The target is the vanillate O-demethylase ferredoxin subunit from Actinomycetes.

Target sequence: MSLFGEPFTAKCLKSQKTVEVEEGQSLLQALLDAGIDMDYSCEGGVCGTCVVPLVSGEVDHQDEFLMDDEHETHMTTCVSRGIGEIEIDV

Starting nanobody, numbered sequentially like the target: QVQLVESGGGLVQPRGSLRLSCAASGFSSSFYTMSWYRQAPGKEREMVSTIRIILDRENYSDSVKGRFTISRDNAKNTVYLHMNSLKPEDTAVYYCNARSRYENPWGQGTQVTVSS

This is the structural model for those sequences.
């Protein structure tokens, strides 16, 4: 288990990019590094500006913004991480 | 159970340097923030430095800015505090802290003493 999180793969369906998120790298940073236009405001998972639609895959949800049922279709990119491979609509 | 173990403290002369380590083990989920705090006798615990993975952002208190550097080694599950140009007022017990949605553990602390 990695202290800041295991690597995972995010398939970005709208931009048609596959982003490899590295060990200890946030999904938000990986998306920005890949040139995907992302909104963000807070840096602690307490606002909704970094929320994206989750199309498929398993996520370790670490935010304090989304309700439990919203985690089925959305995730935050700032603090939450995919497990293995996920698909997101960005 | 989560353990944060600080090491690298000691007795050092003014203008000297030390490197503190915080090694983490026993966690079942990852963390998005690691911080160093310190507490001198008779004073409140204060933030020294923080590293957040969100945008790979590092933050420092004004009293240590330019002298201390926080860093991490993901392969070793370890965060460091590189302390340079040490002053007697840096004398304190230094604590490591980690933050996730699920838990906010603290280490036991390591003593740094800067002799005058």

All structures and binding effects described here are computed predictions rather than measurements.

Trial 1. What happens when Ile54→Ser puts a small polar side chain in the binder's CDR2?

Result: The design is predicted to bind far better and becomes the running best. Serine loses isoleucine's contact with target Val79 but keeps the backbone hydrogen bond to Ser26 and the packing against Glu43 and Cys78. Binder Leu55 now reaches target Gln29 and Glu43, while binder Arg52 loses its salt bridge to Glu43. The smaller residue may let the loop settle more closely.

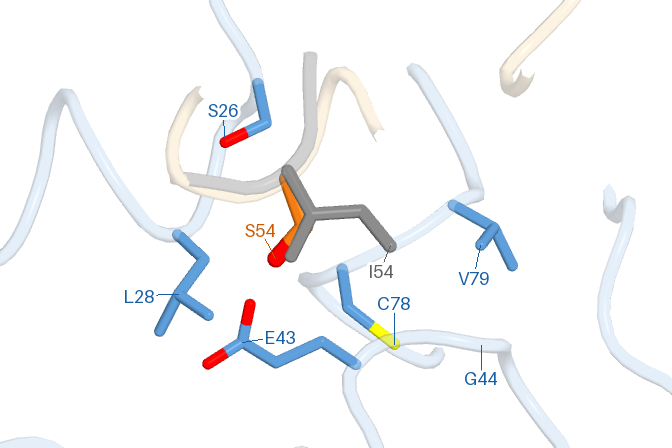
Ile54→Ser near target Ser26, Glu43 and Cys78, with the old side chain gray, the new one orange and target residues blue. The close-ups each come from a single predicted structure, whose polar contacts are dashed; the description keeps to bonds found in a majority of the models.

Trial 2. Does adding a hydroxyl in CDR1 with Phe31→Tyr matter?

Result: The edit is predicted to be tolerated, with about the same binding, and is not carried forward. Both residues rest against target Leu3 and form a backbone-to-backbone hydrogen bond with it.

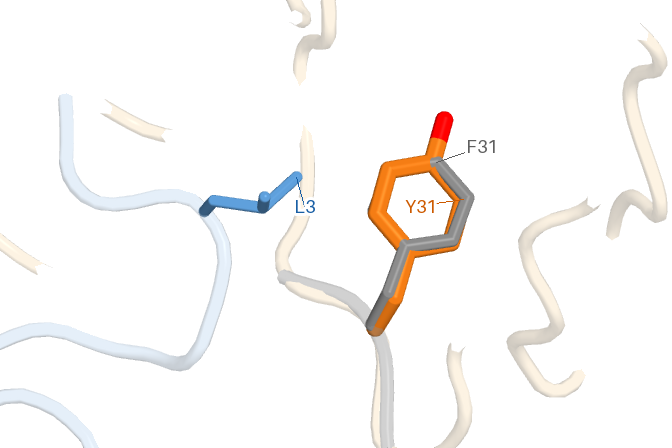
Phe31→Tyr beside target Leu3.

Trial 3. How does Ser29→Tyr, also in CDR1, fare?

Result: The calculation strongly disfavors it. Serine has no steady target contact, yet the variant cannot be placed reliably on the target, so contacts do not explain the loss.

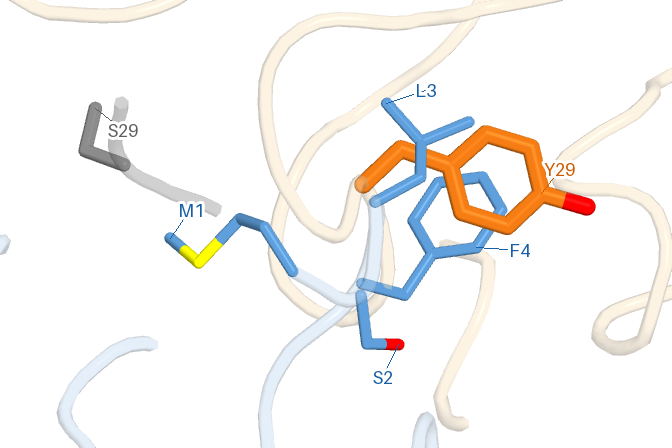
Ser29→Tyr overlaid on the earlier pose, near target Met1 through Phe4.

Trial 4. What does a positive charge from Phe31→Lys do?

Result: Predicted binding is far worse. A flexible, charged chain replaces the ring lying against target Leu3, and no dependable binding arrangement emerges. Lysine is probably a poor partner for that hydrophobic side chain.

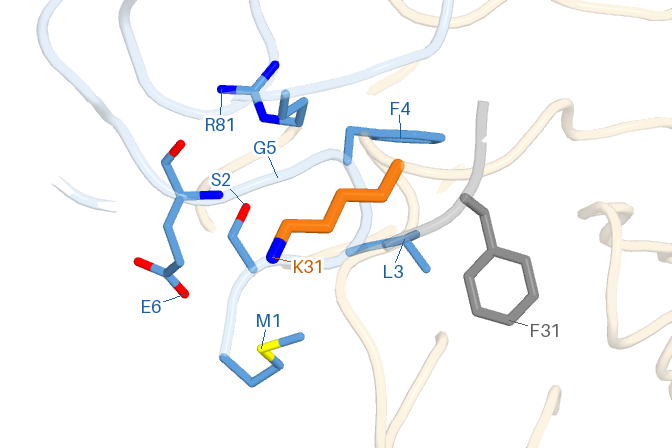
Phe31→Lys overlaid on the earlier pose, near target Leu3, Phe4 and Glu6.

Trial 5. What about a hydrophobic replacement, Phe31→Ile?

Result: This is predicted to be very damaging. The binder's placement becomes uncertain, suggesting that hydrophobicity alone cannot reproduce phenylalanine's fit against target Leu3.

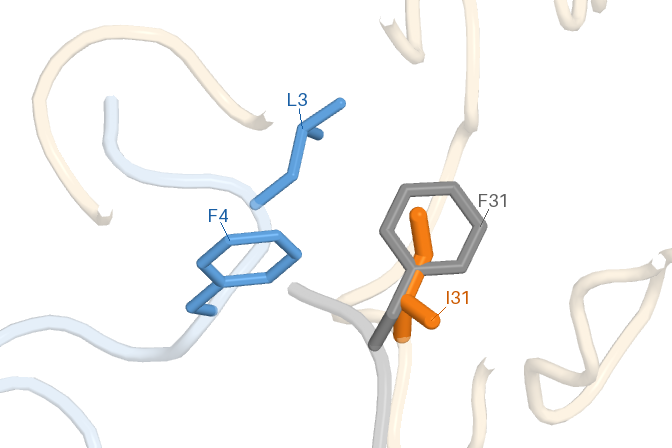
Phe31→Ile with target Leu3 and Phe4.

Trial 6. How does the more polar ring of Phe27→His affect CDR1?

Result: The design is predicted to bind worse. Phenylalanine touches target Met1, Ser2 and Leu3, whereas histidine reaches only Met1. Hydrogen bonds from binder Ser30 to target Gln62 and binder Tyr102 to target Asp60 also disappear. A new salt bridge between binder Arg99 and target Glu64 apparently does not compensate.

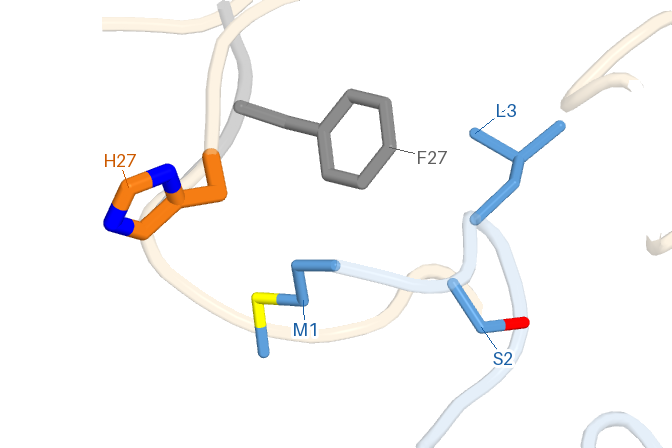
Phe27→His with target Met1, Ser2 and Leu3.

Trial 7. And if Phe27→Leu removes the ring altogether?

Result: The calculation favors this edit, and it joins Ser54 in the running best. Leucine gives up target Ser2 but stays against Met1 and Leu3, and binder Tyr102 gains packing with target Asp60. A compact aliphatic side chain may suit the target's hydrophobic N-terminus better than a ring.

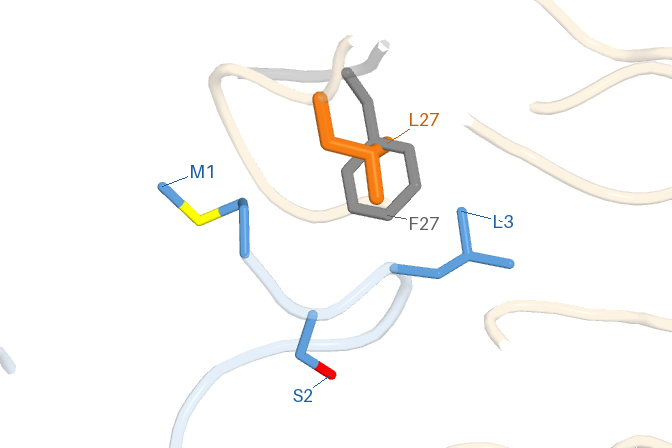
Phe27→Leu with target Met1, Ser2 and Leu3.

Trial 8. What follows from pairing Phe31→Asn in CDR1 with Leu55→Phe in CDR2?

Result: The pair is predicted to bind far worse. It alters both a partner of target Leu3 and the leucine that meets target Leu28, Gln29, Tyr40 and Glu43. The modelled complex is unreliable, and neither edit can be singled out.

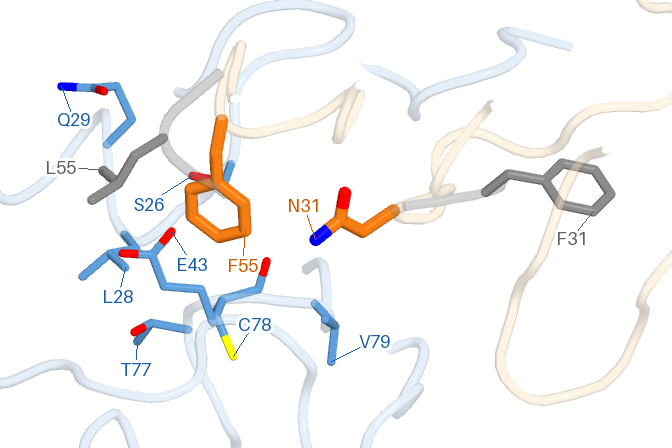
Leu55→Phe and Phe31→Asn overlaid on the earlier pose, with target Leu28, Gln29 and Glu43.

Trial 9. How does Leu27→Tyr compare with the running best?

Result: It is disfavored by the calculation. Tyrosine adds contact with target Ser2 and a hydrogen bond to the Met1 backbone, but binder Asn77 loses its own bond to Met1. Binder Ser30 also loses a hydrogen bond to target Gln62, and binder Tyr102 its packing with target Asp60. The local gains seem to cost more elsewhere.

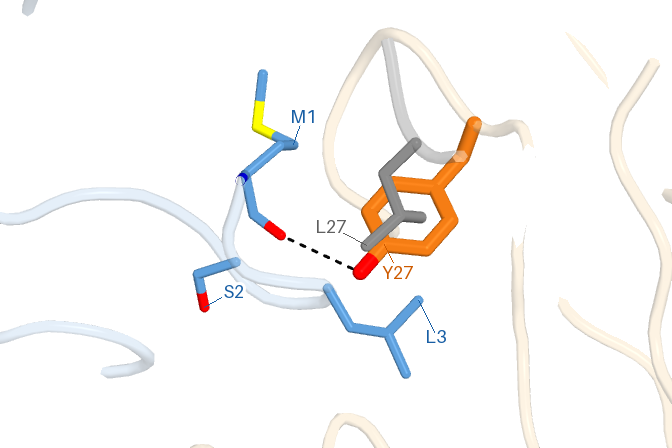
Leu27→Tyr with target Met1, Ser2 and Leu3.

Trial 10. What does Phe31→Leu do?

Result: The design is predicted to bind far worse. As with isoleucine, no trustworthy placement is found, which suggests that the contact with target Leu3 depends on a flat ring.

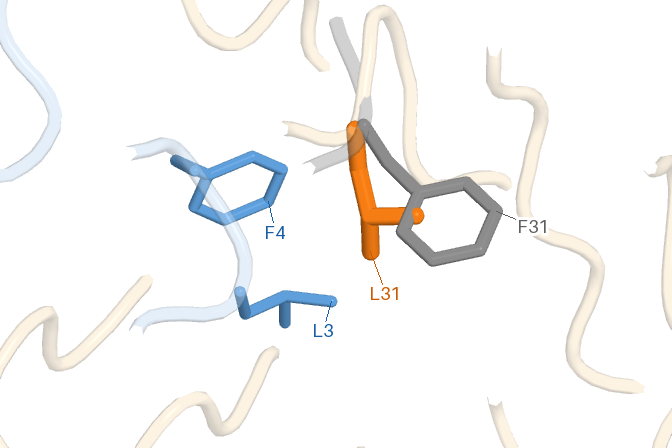
Phe31→Leu overlaid on the earlier pose, beside target Leu3 and Phe4.

Trial 11. What comes of combining Met34→Val in CDR1 with Arg101→His in CDR3?

Result: Together they are predicted to be advantageous, and both enter the running best. Valine keeps methionine's contact with target Phe4. Histidine retains the packing and backbone hydrogen bond with target Gln62, drops the bond to the Asp63 backbone, and hydrogen-bonds to Glu64 where arginine only leaned against it. Binder Asn74 gains packing with target Glu23. Neither edit can take the credit alone.

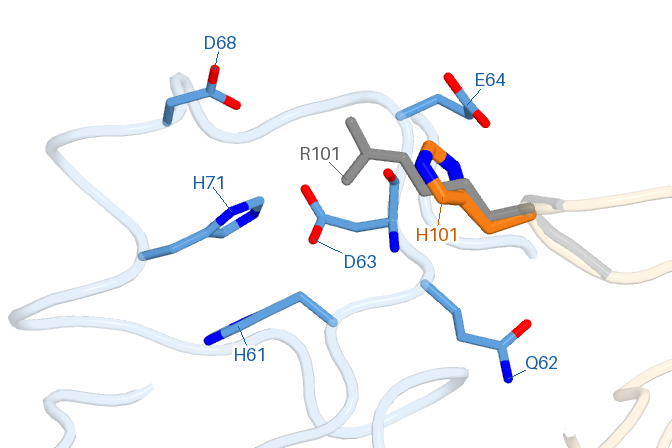
Arg101→His with target Gln62, Asp63 and Glu64.

Trial 12. How do Ser29→Tyr and Phe31→Tyr behave together?

Result: The calculation strongly disfavors the pair. The binder has no reliable position, so the fate of its contact with target Leu3 is unknown. This echoes Ser29→Tyr alone, although either edit could contribute.

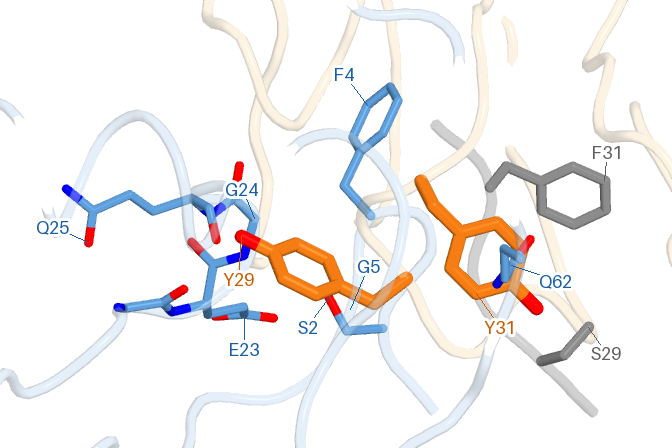
Ser29→Tyr and Phe31→Tyr overlaid on the earlier pose, with target Phe4, Gly5 and Gln62.

Trial 13. What does Phe31→Tyr do by itself in the present running best?

Result: This time it is predicted to be very damaging. Tyrosine leaves target Leu3, losing the backbone hydrogen bond, and lies against target Gln62 and Val79. Binder Ser30 trades its contacts with target Phe4 and Gln62 for hydrogen bonds to Gly5 and Asp60. Since trial 2, binder positions 27, 34 and 101 have changed, so tolerance of this edit appears to depend on the surrounding sequence.

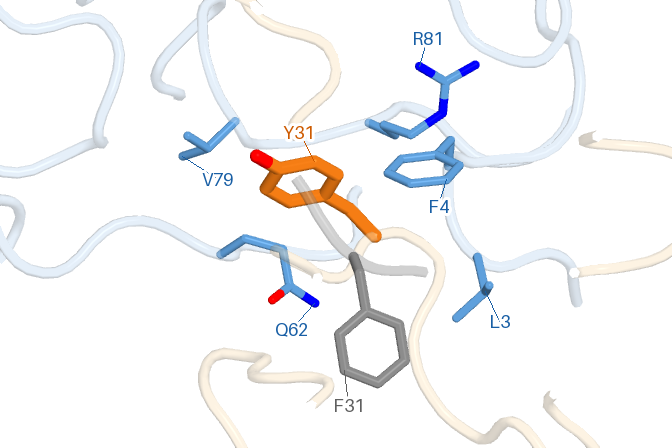
Phe31→Tyr with target Leu3, Gln62 and Val79.

Trial 14. What if Ser54→Leu returns a hydrophobic side chain to this CDR2 position?

Result: Predicted binding is worse. In the running best, serine hydrogen-bonds to target Glu43. Leucine loses that bond while gaining contact with target Leu28. Binder Arg52 recovers its salt bridge to Glu43, but binder Leu55 loses target Gln29. As in trial 1, a small polar residue seems to fit better.

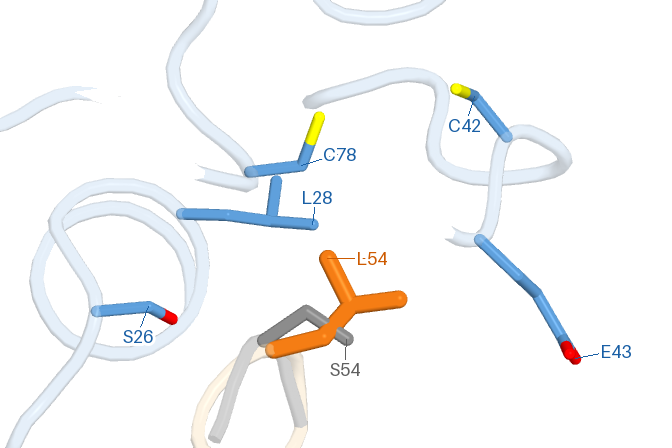
Ser54→Leu with target Ser26, Leu28, Glu43 and Cys78.

Trial 15. What is the effect of a negative charge in CDR1, from Ser30→Asp?

Result: The edit is strongly disfavored by the calculation. Serine touches target Phe4 and hydrogen-bonds to Gln62, whereas the variant yields no convincing complex. Repulsion from nearby target Asp60 is one possible cause.

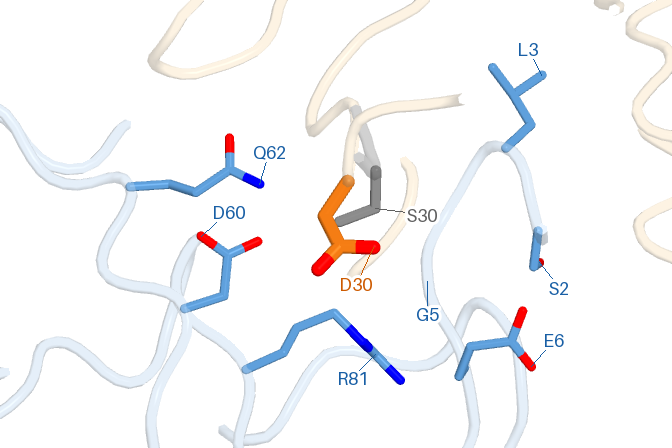
Ser30→Asp overlaid on the earlier pose, near target Asp60, Gln62 and Arg81.

Trial 16. How does the larger ring of Phe31→Trp fare?

Result: The design is predicted to bind far worse. Tryptophan preserves both the packing and the backbone hydrogen bond with target Leu3, and only the packing of binder Tyr102 against target Asp60 is lost. The contacts do not account for so large a drop.

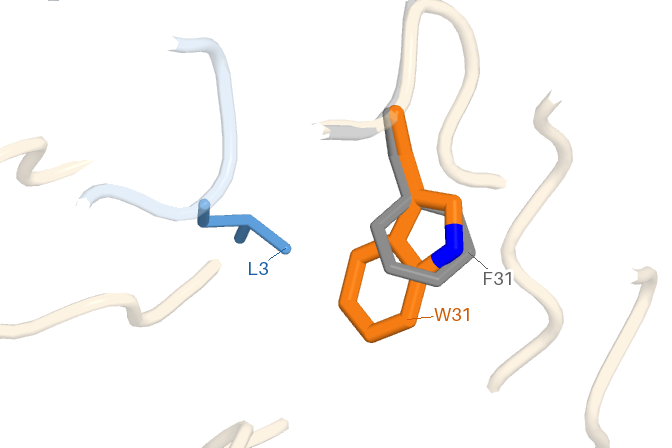
Phe31→Trp beside target Leu3.

Trial 17. What changes with Ile53→Tyr in CDR2?

Result: This edit is predicted to be damaging. Contact with target Phe4 persists, but the backbone hydrogen bond to target Ser26 gives way to simple packing. The bulkier ring may push the loop out of bonding position.

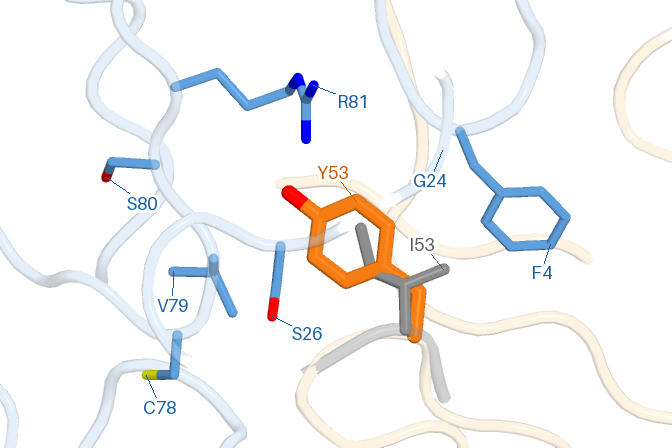
Ile53→Tyr with target Phe4 and Ser26.

Trial 18. What do Val34→Ile in CDR1 and Ser100→Asp in CDR3 do together?

Result: The calculation strongly disfavors them. Isoleucine reaches target Leu3 as well as Phe4, and aspartate presses against target Gln62, which serine only grazes. However, binder Ser30 loses its hydrogen bonding to Gln62, and binder Asn74 its bond to the target Glu23 backbone. These losses may outweigh the added packing, but which edit causes them is unresolved.

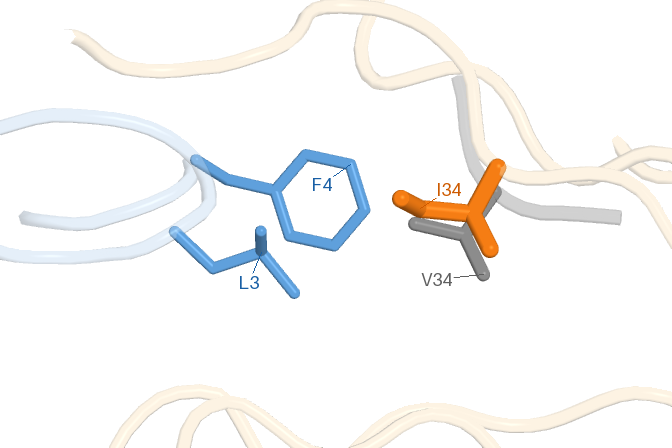
Val34→Ile with target Leu3 and Phe4.

Trial 19. What if Ile53→Tyr is accompanied by His101→Tyr?

Result: Predicted binding is far worse. Tyr53 again loses the hydrogen bond to target Ser26, and Tyr101 touches target Glu64 without bonding to it. Binder Asn74 lets go of target Glu23, although binder Arg52 and Leu55 gain contacts with target Cys42 and Leu32, respectively. The drop exceeds that of Ile53→Tyr alone, suggesting that Tyr101 adds a cost in this pairing.

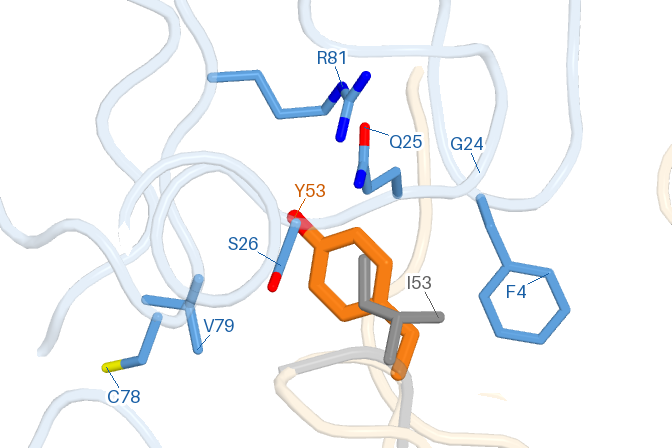
Ile53→Tyr with target Phe4, Gly24 and Ser26.

The overall best comes from trial 11 and carries Phe27→Leu, Met34→Val, Ile54→Ser and Arg101→His. It is predicted to bind far better than the starting nanobody, with a confidently modelled interface.

Final sequence: QVQLVESGGGLVQPRGSLRLSCAASGLSSSFYTVSWYRQAPGKEREMVSTIRISLDRENYSDSVKGRFTISRDNAKNTVYLHMNSLKPEDTAVYYCNARSHYENPWGQGTQVTVSS

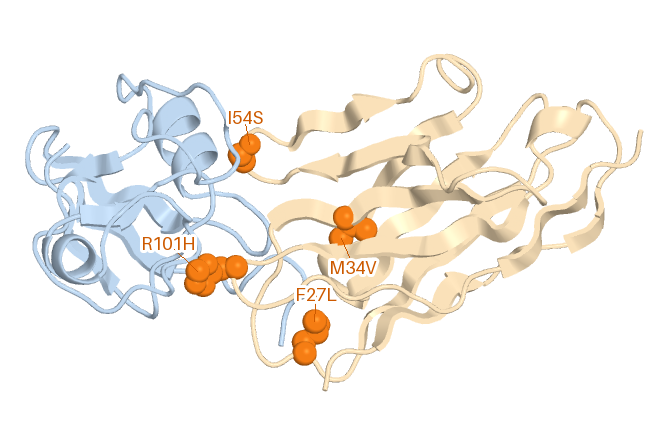
The final complex, with the target pale blue, the binder pale orange and side chains that differ from the start as orange spheres.

The predictions favor a binder that covers the target's N-terminal Met1, Leu3 and Phe4 with closely sized hydrophobic side chains: leucine at 27, phenylalanine at 31 and isoleucine at 53. Valine at 34 joins them, though it is favored only as part of a pair with histidine at 101. The binder's framework also contributes, through the unedited Ala24, Arg72, Asn74, Asn77 and Val79.

Around this patch, the predictions favor polar contacts. Binder Ser54 meets target Ser26 and Glu43, with binder Leu55 against target Leu28, Gln29 and Tyr40. Binder Ser30, Tyr32, His101 and Tyr102 surround target Gln62 in the loop from Asp60 to Glu64.

The calculations argue against replacing binder Phe31, where even tyrosine is tolerated in only one background. They also disfavor rings at 27, tyrosine at 29 or 53, aspartate at 30 and bulky aliphatic residues at 54. Extra contacts from a larger side chain tend not to be favored when existing hydrogen bonds are lost in exchange.